Student: How does a nanobody grip a site that mixes exposed backbone, greasy side chains and charges of both signs?

Tutor: That is the problem posed by this DUF1667 domain-containing protein from Eubacteriales. Backbone needs hydrogen-bond partners, hydrocarbon needs cover, and charges need suitable neighbours. All structures and outcomes here are computed, and only experiments could confirm them.

Student: The target sequence is: MSKRIEKDLICIVCPNGCRLHGVLTEEGKLEVTGNRCIRGNAFAGTELTNPTRSITTTVKTVFEDFPFLPVRTNGEVPKYAVAAVLEELQRLVVTKRMVCGDVVLENAAETGVNIIATMTI

The starting nanobody, numbered sequentially along the chain, is: QVQLVESGGGLVQAGGSLRLSCAVSGRTSSTYDIGWFRQAPGKEREFVATILGSNGTALYADSVKGRFTISRDTAKNMVFLQMNSLKIEDTALYYCAVYFSRSGIIYLDAAYYDYWGQGTQVTVSS

The two are predicted to dock like this:
Amino acid sequence: MSKRIEKDLICIVCPNGCRLHGVLTEEGKLEVTGNRCIRGNAFAGTELTNPTRSITTTVKTVFEDFPFLPVRTNGEVPKYAVAAVLEELQRLVVTKRMVCGDVVLENAAETGVNIIATMTI
Amino acid sequence: QVQLVESGGGLVQAGGSLRLSCAVSGRTSSTYDIGWFRQAPGKEREFVATILGSNGTALYADSVKGRFTISRDTAKNMVFLQMNSLKIEDTALYYCAVYFSRSGIIYLDAAYYDYWGQGTQVTVSS
């Protein structure tokens, strides 16, 4: 049987920052208050069960004219994997020129999510 | 299968120089990056220098920059590490390692390298 989960959250879907109260019952029913729209309800459901995040950061390159390349994930990773993804990105150096949208690293930290370049260098 | 053999280690006084060599044999048709790592007793293996197979660009750890020079003789399939102005803290077992490039990246962490030599000892005395 599932465990009851109850949390206070701040919705990050839009700038309103709605203060939410979410309950995931033992039967798996989601109960949310404080949301102003259906997207706040969906956010709370994800945060109670399997929170995910996207990542935007930079990685080092060998190029003197462009020492840091901006990158992002091409999807969302589980929140618990964010640190592992960032750690791998800190340990690599890009060695070839990139076009915006190129895959820099496949399957970052075993998440199934790729890292893509957001600038051409 | 790739094999790596280091040579050139030895005992040298502080301020002296040594030149390490790494002979690469076996499968060599692919472009590869080659690096030097070192391990002092009781410490983790640390990055020293790498030279990129694609364009010959060299990267150095801050602790050796300006004193060590990595170079490559592609015709002889060898990589060299010229170590000048040696210090006591440079005492370590020195390894060469190969990384077959993956999507235009390299890692400065030993955990990501595929093939390793057996190491050559460098001992710097006062």
């Amino acid at each position: 049987m599932s465990k009851r989960i109850e949390k206070d959250l701040i919705c990050i879907v839009c700038p309103n920052g709605c203060r939410l109260h979410g309950v995931l019952t033992e039967e798996g029913k989601l109960e949310v208050t404080g949301n102003r729209c259906i997207r706040g309800n969906a956010f709370a459901g994800t945060e109670l069960t399997n929170p995910t995040r996207s990542i935007t950061t930079t990685v080092k390159t060998v190029f003197e004219d462009f020492p840091f390349l901006p990158v992002r994930t091409n999807g969302e990773v589980p929140k618990y994997a964010v640190a592992a993804v960032l750690e791998e990105l800190q340990r690599l150096v890009v060695t070839k020129r990139m076009v915006c949208g190129d895959v820099v690293l496949e399957n970052a930290a075993e998440t199934g999510v790729n890292i893509i370049a957001t600038m051409t260098i | 299968q790739v094999q790596l053999v280091e040579s050139g280690g030895g005992l040298v006084q502080a301020g002296g120089s040594l030149r390490l060599s790494c002979a690469v044999s076996g499968r060599t048709s692919s472009t590869y990056d080659i690096g030097w790592f070192r391990q002092a007793p009781g410490k983790e293996r640390e990055f020293v220098a790498t030279i990129l197979g694609s364009n010959g660009t060299a990267l150095y750890a801050d602790s050796v920059k300006g004193r060590f020079t990595i170079s490559r003789d592609t015709a002889k399939n060898m990589v060299f590490l010229q170590m000048n102005s040696l210090k006591i803290e440079d005492t370590a077992l020195y390894y060469c390692a190969v990384y077959f490039s993956r999507s235009g990246i390299i890692y400065l962490d030993a955990a990501y390298y595929d093939y390793w030599g057996q190491g050559t000892q460098v001992t710097v005395s006062s």

Tutor: Its CDR3 runs along the target's Arg91 to Thr95, pairing backbone to backbone, while CDR2's Leu52 and Leu59 touch target Thr95 and Val62. Each round mutates the binder and is compared with the best design so far, the reference.

Student: Gly104 hydrogen-bonds through its backbone to target Thr95. Tyr107 hydrogen-bonds to target Glu88 and rests on Arg91 and Leu92. Do Gly104 to Ala and Tyr107 to Asn damage binding?

Tutor: They do; predicted binding suffers. No reliable pose emerges, and either mutation could be responsible.

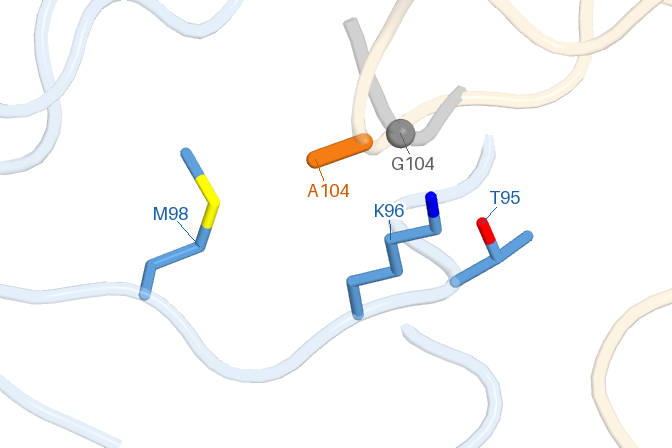
Gly104 to Ala near Thr95, Lys96 and Met98, with old side chains gray, new ones orange and target residues blue. Here and below, any dashes link polar atoms that lie close in one sampled model; a bond that most other predictions lack is treated as absent in the text.

Student: Does Tyr107 to Leu alone, at that same Glu88 contact, weaken or strengthen the association?

Tutor: It weakens it in the model, leaving the pose uncertain. Leucine lacks the hydroxyl, which may matter in this version of the loop.

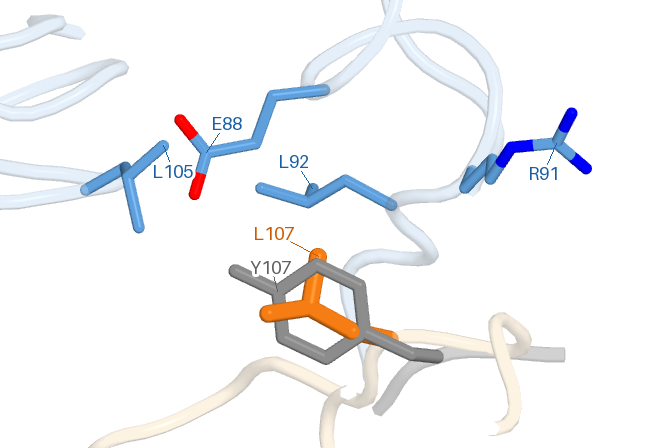
Tyr107 to Leu near target Glu88, Arg91 and Leu92.

Student: Ala111, in CDR3, has no steady contact. What happens with Ala111 to Arg?

Tutor: Predicted binding increases, making this the reference. The arginine forms a salt bridge with target Glu87, apparently outweighing its closeness to the positive Arg91.

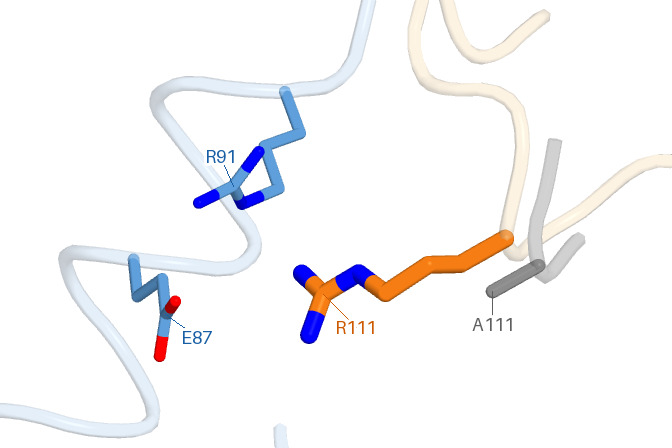
Ala111 to Arg near target Glu87 and Arg91.

Student: Ser103 grazes target Lys96, Gly104 pairs with Thr95, and Ile106 pairs with Val93 and leans on Thr95. Ser103 to Tyr, Gly104 to Ala and Ile106 to Trp: good idea or bad?

Tutor: Bad; predicted binding drops sharply, with no dependable pose. Added bulk may obstruct the backbone pairing.

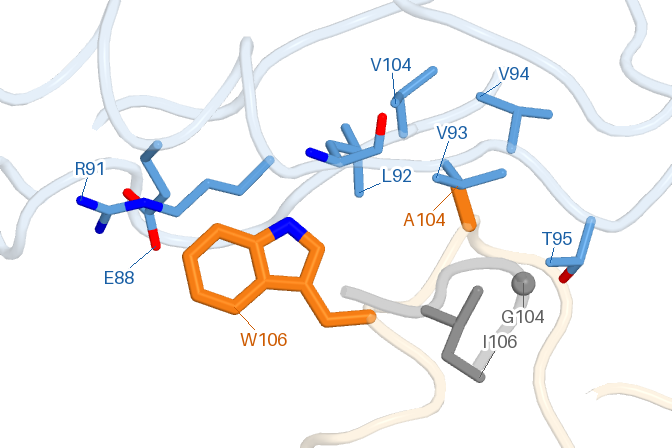
Gly104 to Ala and Ile106 to Trp along target Val93 to Thr95.

Student: Ile105 covers target Leu92 and Val94; Leu108 pairs with Arg91 and touches Val93. Do Ile105 to Val, Leu108 to Met and Tyr107 to Asn, beside Glu88, hurt binding?

Tutor: They do; modelled binding suffers. Without a trustworthy pose, contacts cannot explain why.

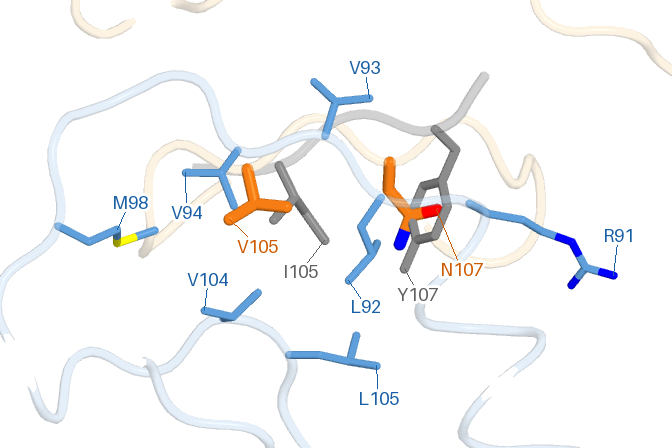
Ile105 to Val and Tyr107 to Asn near target Leu92, Val94 and Leu105.

Student: Gly104 and Leu108 bond to opposite ends of that target stretch. Do Gly104 to Thr and Leu108 to Gln weaken or strengthen the association?

Tutor: They weaken it greatly in the prediction, and the pose is unresolved. Disturbing either end might loosen the pairing.

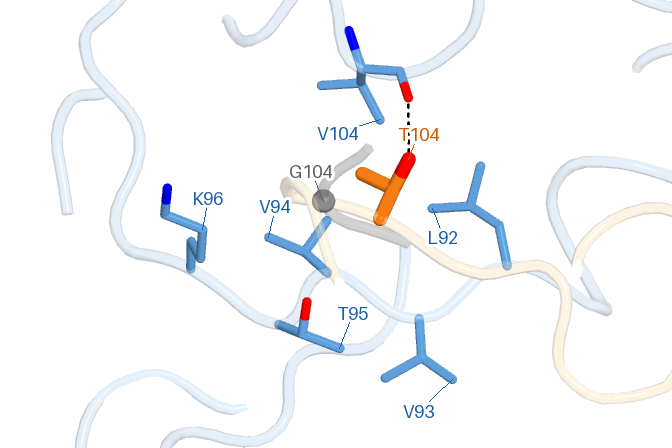
Gly104 to Thr near target Val94, Thr95 and Lys96.

Student: Asp109 forms a salt bridge with target Arg91, while Ile105 and Tyr107 flank Leu92. What happens with Ile105 to Val, Tyr107 to Leu and Asp109 to Met?

Tutor: Predicted binding increases greatly, and all three enter the reference. Val105 keeps its predecessor's contacts and adds target Val104, Leu107 touches Glu88 and Leu92, and Met109 lies against Glu88 and Arg91. Binder Gly104 gains a backbone bond to Lys96, and Arg111 and Tyr112 engage Glu88, though Leu59 leaves Val62 and Ile106 leaves Thr95.

Student: But Leu107 lost on its own.

Tutor: Its neighbours differ now. Perhaps Tyr112 takes over the hydrogen bond, and removing aspartate eases repulsion near Glu88. No single mutation can claim the gain.

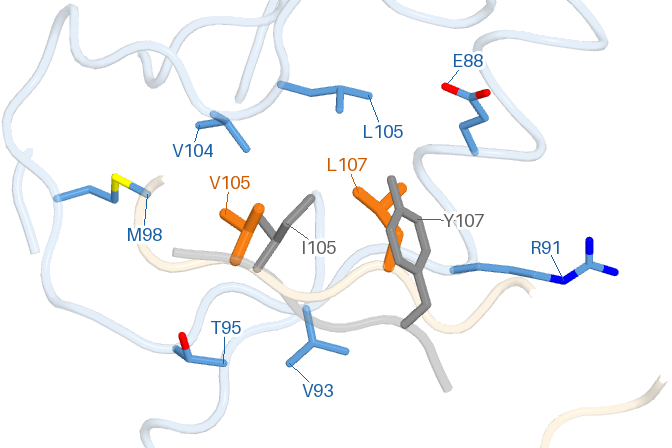
Ile105 to Val and Tyr107 to Leu near target Glu88, Val104 and Leu105.

Student: Leu59 and Ile106 now both meet target Val93, and Tyr112 hydrogen-bonds to Glu88. Leu59 to Ala, Ile106 to Ser and Tyr112 to Arg: good idea or bad?

Tutor: Bad; expected affinity falls steeply, with no reliable pose. Lost hydrophobic cover or the missing tyrosine could account for it.

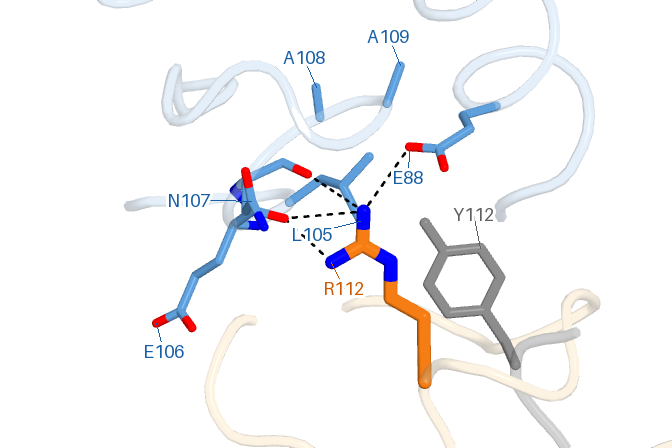
Tyr112 to Arg near target Glu88, Leu105 and Glu106.

Student: Leu108 holds target Arg91 through its backbone. Does Leu108 to Ile damage binding?

Tutor: It does, severely in the model, and no clear pose remains. The two are isomers, so side-chain shape probably matters for seating this backbone.

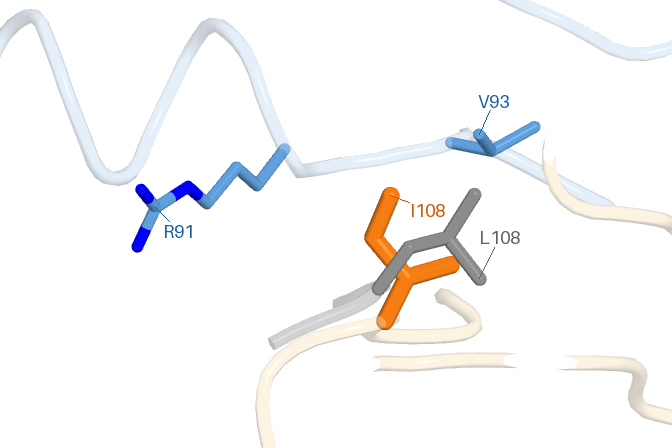
Leu108 to Ile near target Arg91 and Val93.

Student: Ser101 has no steady contact, and Ser103 brushes target Met98. Do Ser101 to Pro and Ser103 to Gly weaken or strengthen the association?

Tutor: They strengthen it in the prediction, and both join the reference. Pro101 makes no lasting contact and Gly103 only skims target Met98 and Val103. Contacts explain little; loop shape may be the cause.

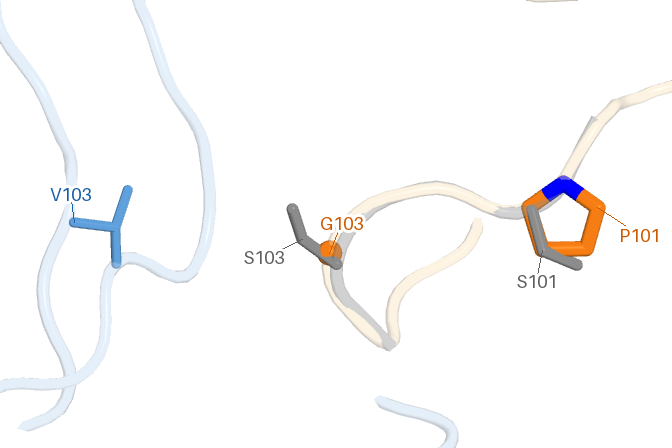
Ser101 to Pro and Ser103 to Gly near target Val103.

Student: Gly104 pairs with target Thr95 and Lys96, Leu107 touches Glu88 and Leu92, and Arg111 now bridges Glu88 and Glu110. What happens with Gly104 to Ala, Leu107 to Phe and Arg111 to Ser?

Tutor: Predicted binding decreases steeply. Ala104 touches target Lys96 and Met98, and Phe107 adds target Leu105, but the Lys96 backbone bond and both salt bridges vanish. The extra packing seemingly cannot replace them.

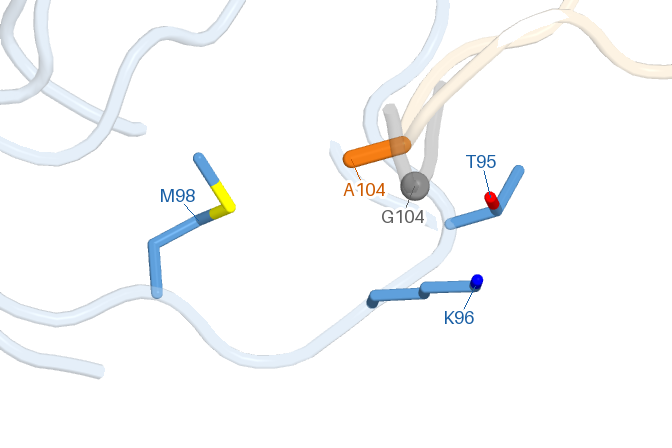
Gly104 to Ala near target Thr95, Lys96 and Met98.

Student: Ile106 rests on target Val93 and Thr95, and Tyr112 on Glu88. Ile106 to Ala and Tyr112 to Ser: good idea or bad?

Tutor: Bad; computed affinity drops a long way. Ala106 keeps its backbone bond but loses the packing, and Ser112 loses Glu88. Both are probably too short.

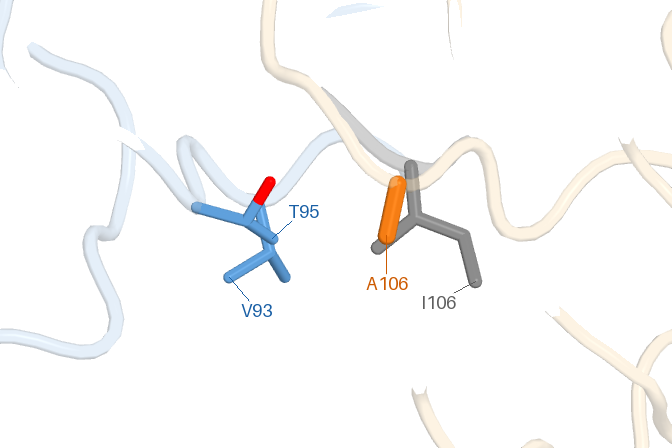
Ile106 to Ala near target Val93 and Thr95.

Student: Gly103 skims target Met98 and Val103, while Ile106 and Leu108 pair with Val93 and Arg91. Do Gly103 to Val, Ile106 to Tyr and Leu108 to Ile damage binding?

Tutor: They do; predicted binding suffers heavily, and the pose is uncertain. Ile108 was costly alone, so the other two are hard to judge.

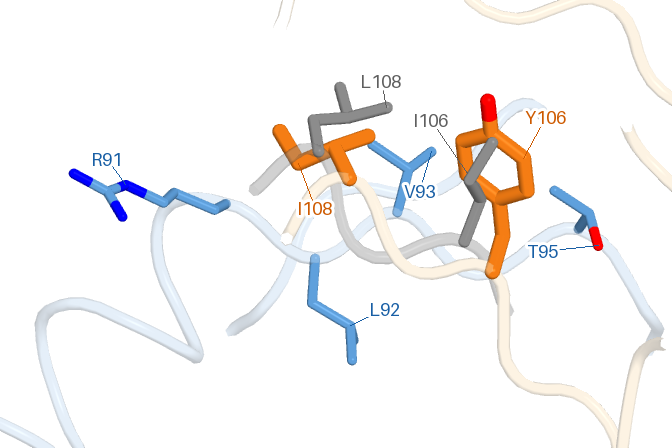
Ile106 to Tyr and Leu108 to Ile along target Arg91 to Thr95.

Student: Tyr32, in CDR1, and Tyr113, in CDR3, lack steady contacts, and Gly103 has only those glancing ones. Do Tyr32 to Asp, Gly103 to Leu and Tyr113 to Trp weaken or strengthen the association?

Tutor: They strengthen it in the model, giving a new reference. Leu103 lies against target Glu106, and Tyr112 gains target Leu105, while Asp32 and Trp113 have no steady partners. The added packing may help, but the contributions cannot be separated.

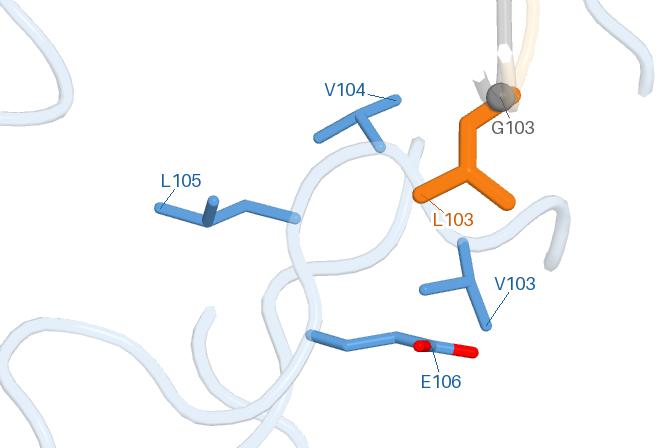
Gly103 to Leu near target Val103 and Glu106.

Student: Gly104 still pairs with target Thr95 and Lys96, and Ile106 covers Val93 and Thr95. What happens with Gly104 to Phe and Ile106 to Leu?

Tutor: Predicted binding decreases sharply. Phe104 touches target Lys96 and Met98 but loses the Lys96 backbone bond, as alanine did. Leu106 keeps only its backbone bond, and Tyr112 leaves target Leu105. Glycine and isoleucine seem to fit this stretch more closely.

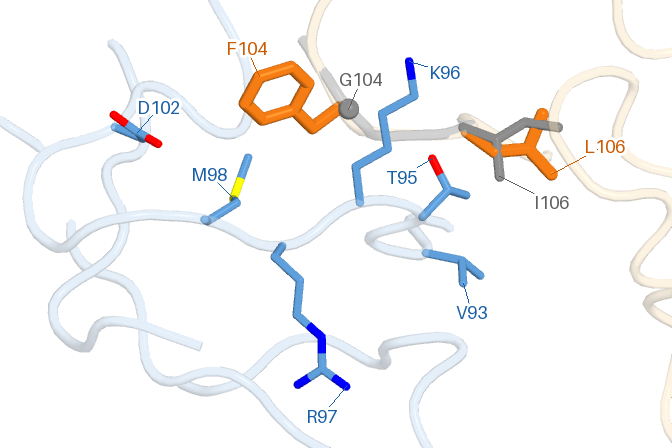
Gly104 to Phe and Ile106 to Leu near target Val93, Thr95, Lys96 and Met98.

Student: Which design is best overall?

Tutor: The one carrying Tyr32 to Asp, Ser101 to Pro, Ser103 to Leu, Ile105 to Val, Tyr107 to Leu, Asp109 to Met, Ala111 to Arg and Tyr113 to Trp. It is predicted to bind far better than the start, with a confidently modelled interface.

Its sequence is: QVQLVESGGGLVQAGGSLRLSCAVSGRTSSTDDIGWFRQAPGKEREFVATILGSNGTALYADSVKGRFTISRDTAKNMVFLQMNSLKIEDTALYYCAVYFPRLGVILLMARYWDYWGQGTQVTVSS

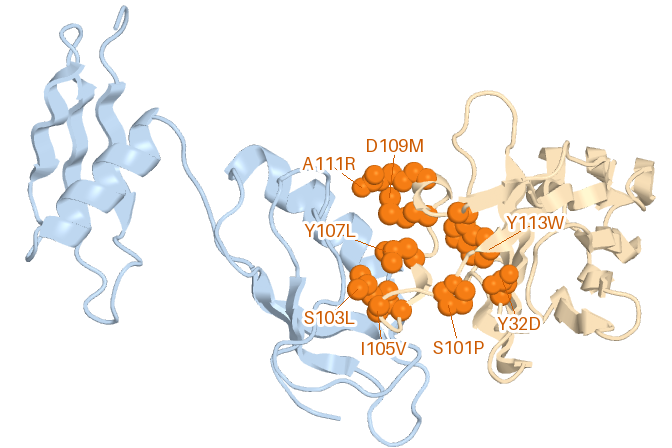
The final complex, with the target pale blue, the binder pale orange and side chains that differ from the start as orange spheres.

Student: So what does this target want?

Tutor: The predictions favor backbone pairing from binder Gly104, Ile106 and Leu108 to target Thr95 and Lys96, Val93, and Arg91, respectively. Around that, they favor aliphatic side chains: Val105 and Leu107 over target Leu92, Met109 against Glu88 and Arg91, and Leu103 against Glu106, with CDR2's Leu52 and Leu59 on Thr95 and Val93. The target's acids suit Arg111, bridging Glu88 and Glu110, and Tyr112, hydrogen-bonding to Glu88.

They disfavor isoleucine at binder position 108, any tested replacement of Gly104 or Ile106, and serine at 111 or 112. Only the first was tested alone, so the others are less certain.